A lysine on a strand of TusB, a sulfurtransferase complex subunit from Simiduia, marked the site for this antibody Fv design, with more lysines in the loops nearby. Every structure and outcome here is a computed prediction, not a laboratory measurement.

Target: MTTLHIVSKSLANADVQIALVTAQKKDAIVLIGDAVYALFDKSTIETKAKIFALSPDLNARGLDISTDTIQTIVELVDYAGFVKLTESHHPIVSWY

Starting design: VH: QVQLQESGPGLVKPSETLSLTCTVSGYSISGYFDWNWIRQPFGKGLEWMGYIDDDDETVFNPSLKNRVTISRDTSKNQFSLKLSSVTAADTAVYYCARDQAGQQFDYWGQGTTVTVSS VL: DIQMTQSPSSLSASVGDRVTITCRASQDIRDFLNWYQQKPGKAPKLLIYYTSMLQSGVPSRFSGSGSGTDYTFTISSLQPEDIATYFCQQTYDDTYTFGGGTKLEIK

Backbone model:
Amino acid sequence: MTTLHIVSKSLANADVQIALVTAQKKDAIVLIGDAVYALFDKSTIETKAKIFALSPDLNARGLDISTDTIQTIVELVDYAGFVKLTESHHPIVSWY
Amino acid sequence: QVQLQESGPGLVKPSETLSLTCTVSGYSISGYFDWNWIRQPFGKGLEWMGYIDDDDETVFNPSLKNRVTISRDTSKNQFSLKLSSVTAADTAVYYCARDQAGQQFDYWGQGTTVTVSS
Amino acid sequence: DIQMTQSPSSLSASVGDRVTITCRASQDIRDFLNWYQQKPGKAPKLLIYYTSMLQSGVPSRFSGSGSGTDYTFTISSLQPEDIATYFCQQTYDDTYTFGGGTKLEIK
Repeated sequence: MTTLHIVSKSLANADVQIALVTAQKKDAIVLIGDAVYALFDKSTIETKAKIFALSPDLNARGLDISTDTIQTIVELVDYAGFVKLTESHHPIVSWY
Repeated sequence: QVQLQESGPGLVKPSETLSLTCTVSGYSISGYFDWNWIRQPFGKGLEWMGYIDDDDETVFNPSLKNRVTISRDTSKNQFSLKLSSVTAADTAVYYCARDQAGQQFDYWGQGTTVTVSS
Repeated sequence: DIQMTQSPSSLSASVGDRVTITCRASQDIRDFLNWYQQKPGKAPKLLIYYTSMLQSGVPSRFSGSGSGTDYTFTISSLQPEDIATYFCQQTYDDTYTFGGGTKLEIK
């Protein structure tokens, strides 16, 4: 299984934390909406999956990670990149 | 600013054990990544050798698995390769690399040449 | 294990040309395919993962496409600094097989 987890709620949420911890290699997690604030609390980001963050949602909140060490474990995607993730992963699970 | 650097002897005698170390800086090897060894004989393609993960579980290329050992030392932020019973066919450039999520080798060392010769 | 057949093995092209390199997998790899650039004496550099996702900092003239067993890497307008050997790699299973490589030269 190569699951895409779309997360729009706090990573402190117990259900989201369980998803992060149980996610497998080749799974992907994309942070959208207010979940992008998790990039500034690295202690909530522990997972075997690849972590993406939607760059429009960072921009909308005035957030910039270009000088932050989090960029070595998180990759920014635009809407086109997000669509590609939804095409390459199945199932898709949303955490809202 | 993640950097990987291979080190070890450049010359190994046939039938002996090749031993290399990869030193990682800018990131902890205790993180949720796989730490890989890849080799490349001169003028030839790349061959993945194996990895060690964050739980100390190892996976090896089936063609090499009875000769390969990979270990890590988290206190030194290093992981190591041992390849036993080497022959001239094991002469190659050896690379270490970080694998994110089993999907991409995003950081590589510069490579170190190991020659197997009497 | 999964075999990766890369072609051509070598290629000469002029600056400004469109360059295409292909990889064929021995089985469906579900888009788990990467492309690397390797310059002489250097380690490989990841350009593309998941068939078509550009790695951060990689110029947009590089692109990838394909599905199933057949994958394509394209340089839309060849530049002098693109002289290198290019490798594909499947990451579908834990054998991480590389293609044999394509040596690209400027004529």

Numbering is sequential along each chain rather than by an antibody scheme. Binder residues are labelled heavy or light; the rest are the target's. The strand lysine, Lys50, initially met heavy Gln100, while heavy-chain aspartates paired with Lys25 and Lys48.

## Variant 1

Heavy Tyr32 to Lys, heavy Gln100 to Asp and light Thr91 to Ser were together predicted to be beneficial, giving the current lead. Heavy Asp100 replaced a hydrogen bond to Lys50 with a salt bridge, plausibly a better match for that positive charge. Heavy Lys32 traded packing against Glu46, Thr47 and Lys48 for a hydrogen bond to the Ala49 backbone. Light Ser91 preserved a backbone bond to Lys26.

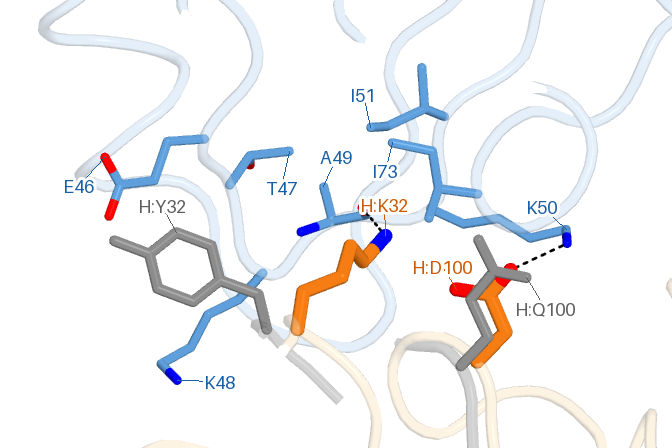
Heavy Tyr32 to Lys and heavy Gln100 to Asp, with old side chains gray, new ones orange and target residues, including Ala49 and Lys50, blue. In every panel, a dashed line is a polar contact in that particular model; the text follows the consensus of the predictions, so the two can differ.

## Variant 2

Heavy Phe33 to Asn, heavy Asp34 to Lys, heavy Ala101 to Glu and light Met53 to Trp ranked far lower. The antibody could not be placed reliably, so its new contacts are unknown. One possible cause was putting a positive charge where heavy Asp34 had paired with Lys25.

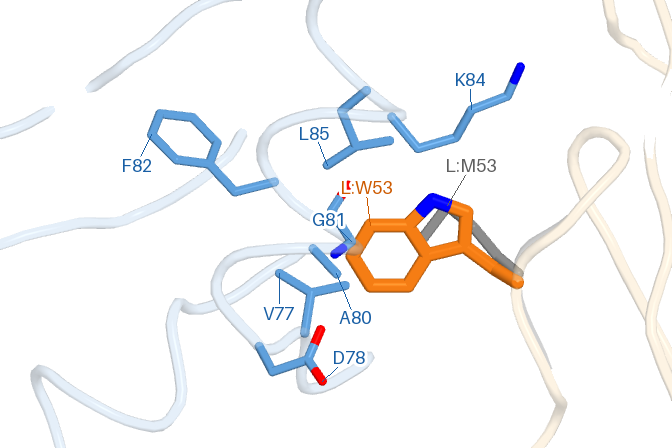
Light Met53 to Trp near Gly81, Lys84 and Leu85, with the variant overlaid on the earlier pose.

## Variant 3

Heavy Gly31 to Ile, light Gln55 to Lys and light Tyr92 to Asp outperformed the current lead in silico, and all were carried forward. Light Gln55 had only grazed Glu75, whereas lysine packed against it and formed a salt bridge, a plausible source of the gain. Light Asp92 stayed marginal to Lys26, and heavy Ile31 made no lasting contact.

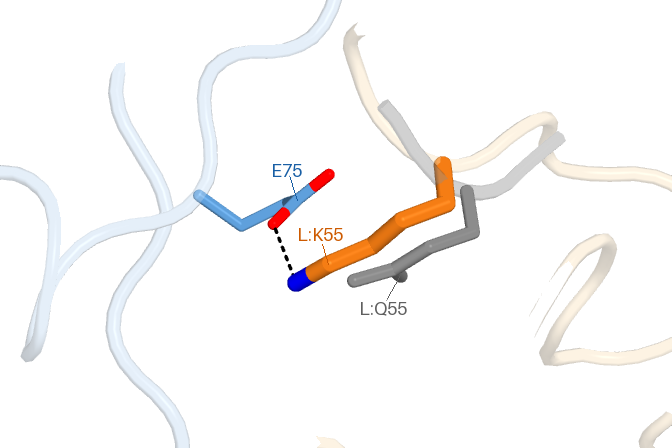
Light Gln55 to Lys beside Glu75.

## Variant 4

Reverting heavy Lys32 to Tyr, heavy Asp100 to Gln and light Asp92 to Tyr was predicted to be strongly damaging. Heavy Tyr32 recovered its original packing, but the Lys50 salt bridge became a hydrogen bond again. Removing two negative charges probably suited this lysine-rich surface poorly.

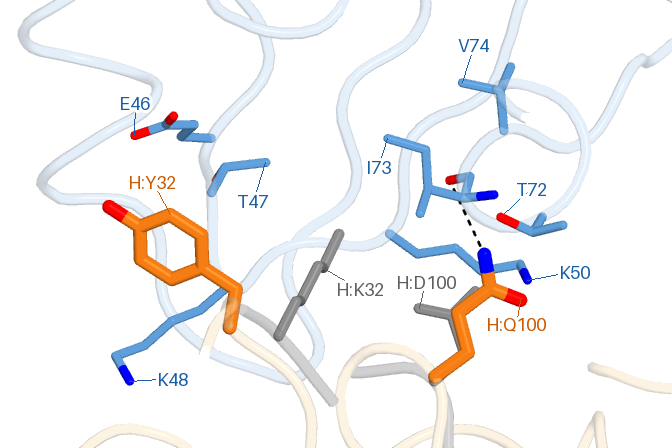
Heavy Lys32 to Tyr and heavy Asp100 to Gln near Glu46, Lys48 and Lys50.

## Variant 5

Heavy Asp34 to Gln, heavy Asp100 to Trp and light Thr51 to Asp ranked far lower. The heavy substitutions gave up salt bridges to Lys25 and Lys50. Broader tryptophan packing, reaching Ile73, Val74 and Glu75, apparently did not compensate, nor did a new bridge from light Asp51 to Lys84.

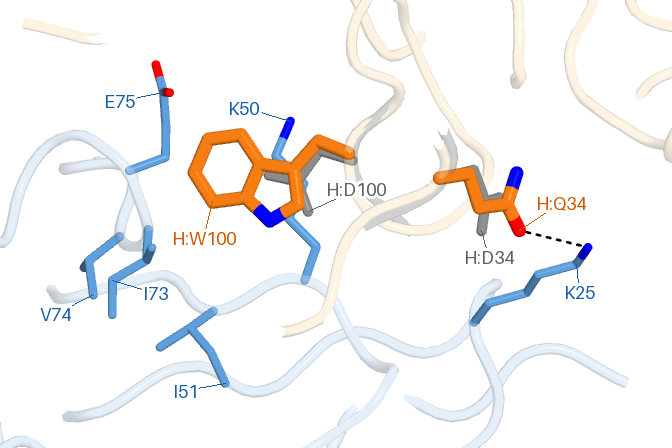
Heavy Asp100 to Trp and heavy Asp34 to Gln near Lys25, Lys50 and Glu75.

## Variant 6

Heavy Tyr27 to Lys, heavy Gly102 to Ser and light Tyr49 to Pro underperformed badly in silico. The tyrosines had packed against Ile73, Phe52 and Glu75, and their replacements made little or no contact. Heavy Ser102 leaned on Lys50, whereas the glycine backbone had bonded to Lys26, suggesting a shifted loop.

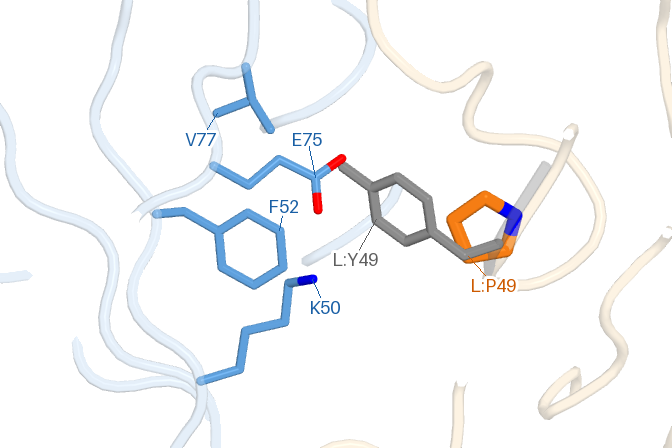
Light Tyr49 to Pro near Phe52 and Glu75.

## Variant 7

Heavy Gly102 to Ser, light Leu54 to Trp, light Lys55 to Ile and light Asp94 to Ser were predicted to be strongly deleterious. Heavy Ser102 again met Lys50 instead of Lys26, and uncharged light Ile55 could not sustain the Glu75 salt bridge. The other two positions had little contact before or after.

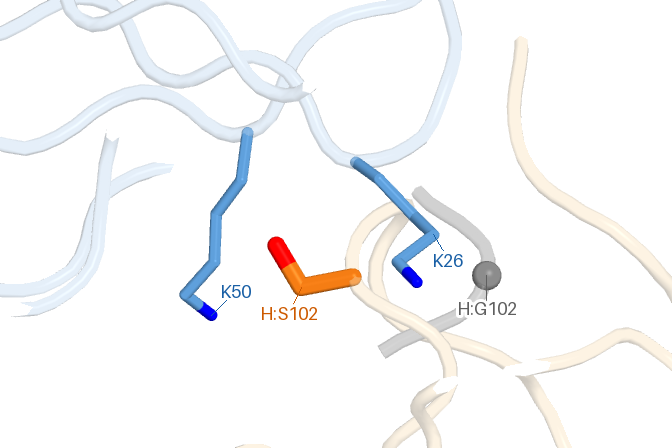
Heavy Gly102 to Ser with Lys26 and Lys50.

## Variant 8

With heavy Phe33 to Tyr, heavy Arg98 to Asn and heavy Ala101 to Trp, the design ranked far lower. Heavy Tyr33 bonded to the Thr72 backbone as heavy Asn98 let it go. The tryptophan reached as far as Phe52 and His89, but its loop neighbours lost contacts with Lys26 and Asp27, perhaps displaced by its bulk.

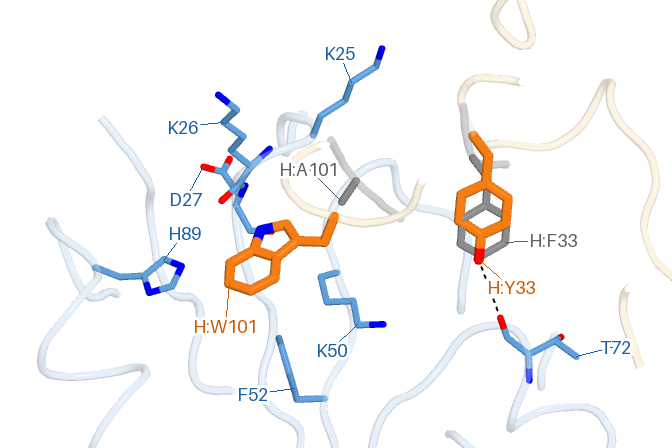
Heavy Ala101 to Trp and heavy Phe33 to Tyr near Lys26, Phe52 and Thr72.

## Variant 9

Light Met53 to Tyr, light Ser56 to Phe, light Ser91 to Thr and light Asp92 to Glu underperformed in silico. Flexible methionine had lain along Gly81, Lys84 and Leu85. Tyrosine bonded to the Leu85 backbone but left Gly81, possibly fitting that helix less well. Light Tyr50 also lost His89, while the other substituted positions changed little.

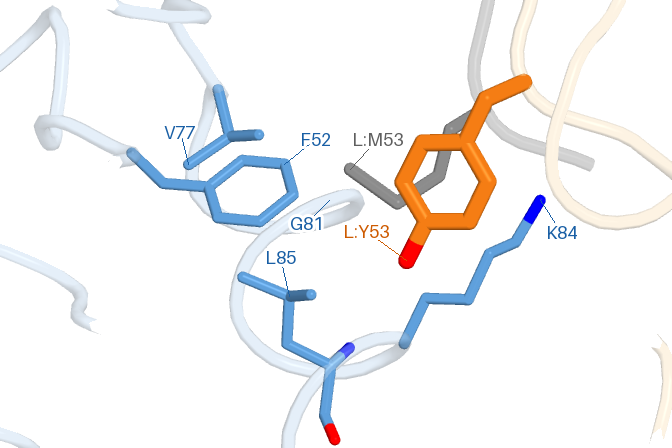
Light Met53 to Tyr beside Gly81, Lys84 and Leu85.

## Variant 10

Heavy Tyr27 to Thr, heavy Asp34 to Gly, heavy Gly102 to Thr and heavy Gln103 to Leu were predicted to be damaging. Nonpolar leucine could not reproduce glutamine's hydrogen bonds to the Lys26 and Asp27 backbone, and heavy Thr102 merely packed against Lys26. Heavy Thr27 lost Ile73, while heavy Asp99 took over the Lys25 salt bridge.

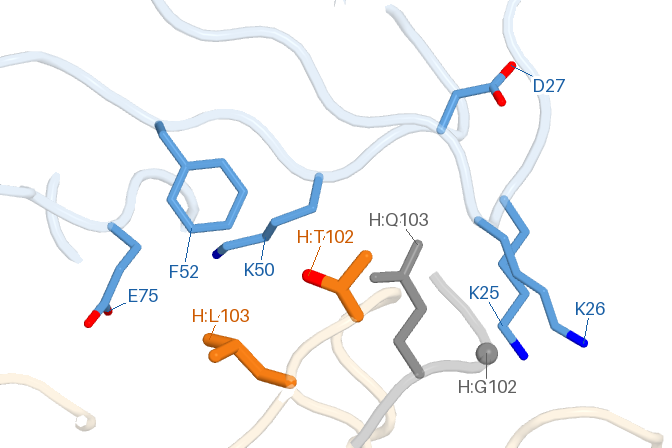
Heavy Gln103 to Leu and heavy Gly102 to Thr near Lys26, Asp27 and Lys50, with the old binder overlaid on the new pose.

## Variant 11

Heavy Ala101 to Gly, light Tyr49 to Gly and light Ser52 to Leu were predicted to be neutral and were not kept. Heavy Gly101 gave up a backbone bond to Lys26, and light Gly49 lost Phe52 and Glu75, while light Leu52 gained packing against Lys84. The contacts do not explain why such losses were tolerated.

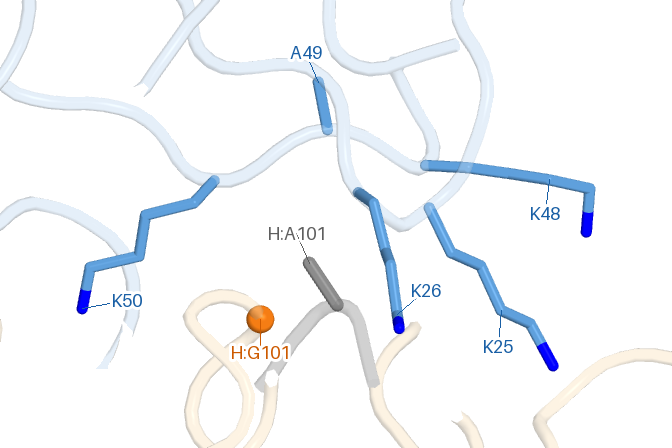
Heavy Ala101 to Gly near Lys26, Ala49 and Lys50.

## Variant 12

Heavy Asp100 to Gln, light Phe32 to Tyr and light Asp92 to Tyr ranked far lower. The Lys50 salt bridge disappeared, and light Tyr32 only brushed Thr2, where phenylalanine had packed. This echoed variant 4 with heavy Lys32 intact, pointing toward the two aspartates without separating their roles.

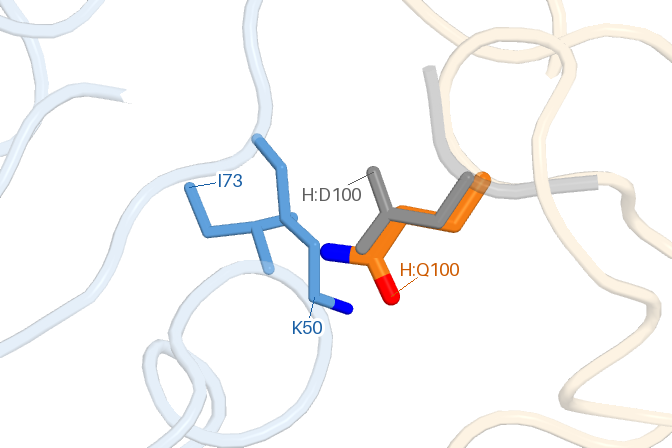
Heavy Asp100 to Gln beside Lys50 and Ile73.

## Variant 13

Heavy Lys32 to Arg, heavy Asp34 to Leu, heavy Asp55 to Glu and heavy Ala101 to Glu were predicted to be severely deleterious. Arginine added contacts with Thr47 and Ile51, but the replaced aspartates' salt bridges to Lys25 and Lys48 vanished. Heavy Glu101 left Lys26 and packed against Lys48 without bridging to it, suggesting that an acid's placement matters as well as its charge.

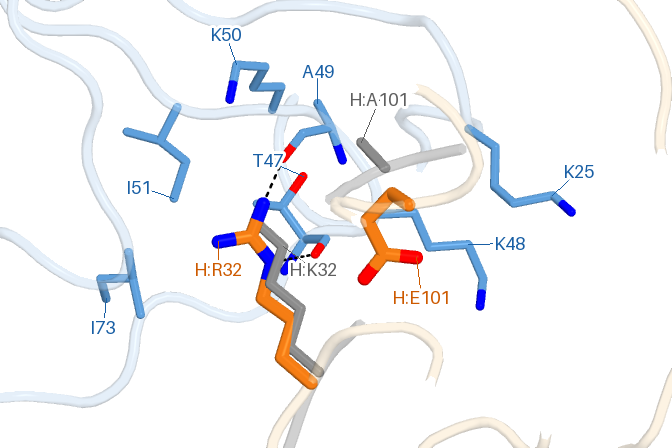
Heavy Lys32 to Arg and heavy Ala101 to Glu near Thr47, Lys48 and Ile51.

## Variant 14

Heavy Lys32 to Tyr, heavy Ala101 to Gln and light Ser91 to Glu greatly underperformed in silico. All three positions kept their hydrogen bonds, the tyrosine added packing against Ile51 and Ile73, and the glutamine bonded to Lys25. Heavy Gln101 and heavy Gln104 no longer packed against Lys50, but otherwise the contacts offered little explanation.

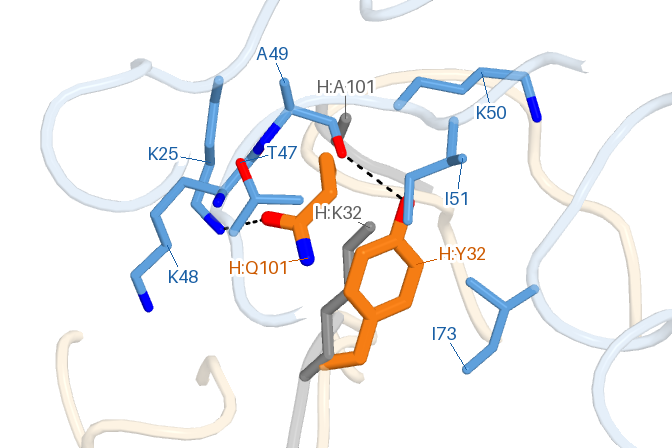
Heavy Ala101 to Gln and heavy Lys32 to Tyr near Lys25, Ala49 and Ile51.

## Variant 15

Heavy Lys32 to Arg, heavy Asp34 to Tyr, heavy Ala101 to Gly and heavy Gln104 to His were predicted to be advantageous and were all kept. Arginine, with several hydrogen-bond donors, reached the Ile73 backbone as well as Ala49's and packed against Glu46 and Ile51. Heavy Tyr34 exchanged the Lys25 salt bridge for a bond to the Lys48 backbone, and heavy His104 added one to Lys50. Heavy Gly101 only skimmed the target, perhaps leaving its neighbours room.

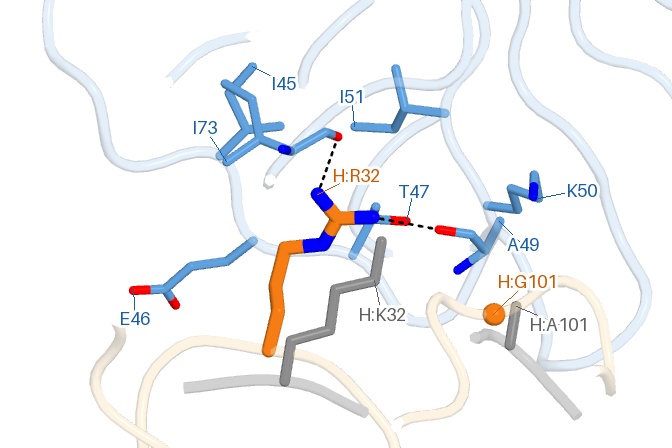
Heavy Lys32 to Arg and heavy Ala101 to Gly near Glu46, Ala49, Ile51 and Ile73.

## What TusB wants from a binder

Variant 15, built on variants 1 and 3, was the best overall and ranked far higher than the start, with a confidently predicted interface.

Final design: VH: QVQLQESGPGLVKPSETLSLTCTVSGYSISIRFYWNWIRQPFGKGLEWMGYIDDDDETVFNPSLKNRVTISRDTSKNQFSLKLSSVTAADTAVYYCARDDGGQHFDYWGQGTTVTVSS VL: DIQMTQSPSSLSASVGDRVTITCRASQDIRDFLNWYQQKPGKAPKLLIYYTSMLKSGVPSRFSGSGSGTDYTFTISSLQPEDIATYFCQQSDDDTYTFGGGTKLEIK

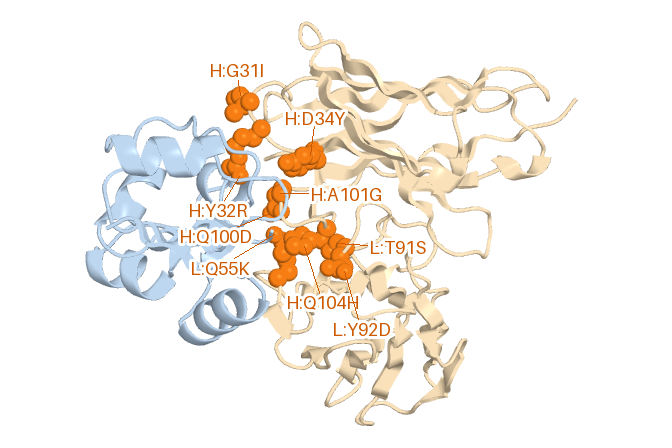
The final complex, with the target pale blue, the binder pale orange and side chains that differ from the start as orange spheres.

The predictions favor well-placed charge pairs: heavy Asp100 at Lys50, light Lys55 at Glu75, and heavy aspartates 53 to 55 at Lys48, along with light Asp92 near Lys26. They also favor a long, basic hydrogen-bond donor at heavy 32, polar side chains at heavy 103 and 104, and flexible packing by light Met53. Heavy 34 could meet Lys25 with aspartate or tyrosine.

They favor keeping the heavy CDR3 tip small, with alanine or glycine at heavy 101 and glycine at heavy 102. Enlarging either, or replacing heavy Asp100, looks best avoided, since every variant that did so ranked lower. Because substitutions always came in groups, these preferences remain inferences.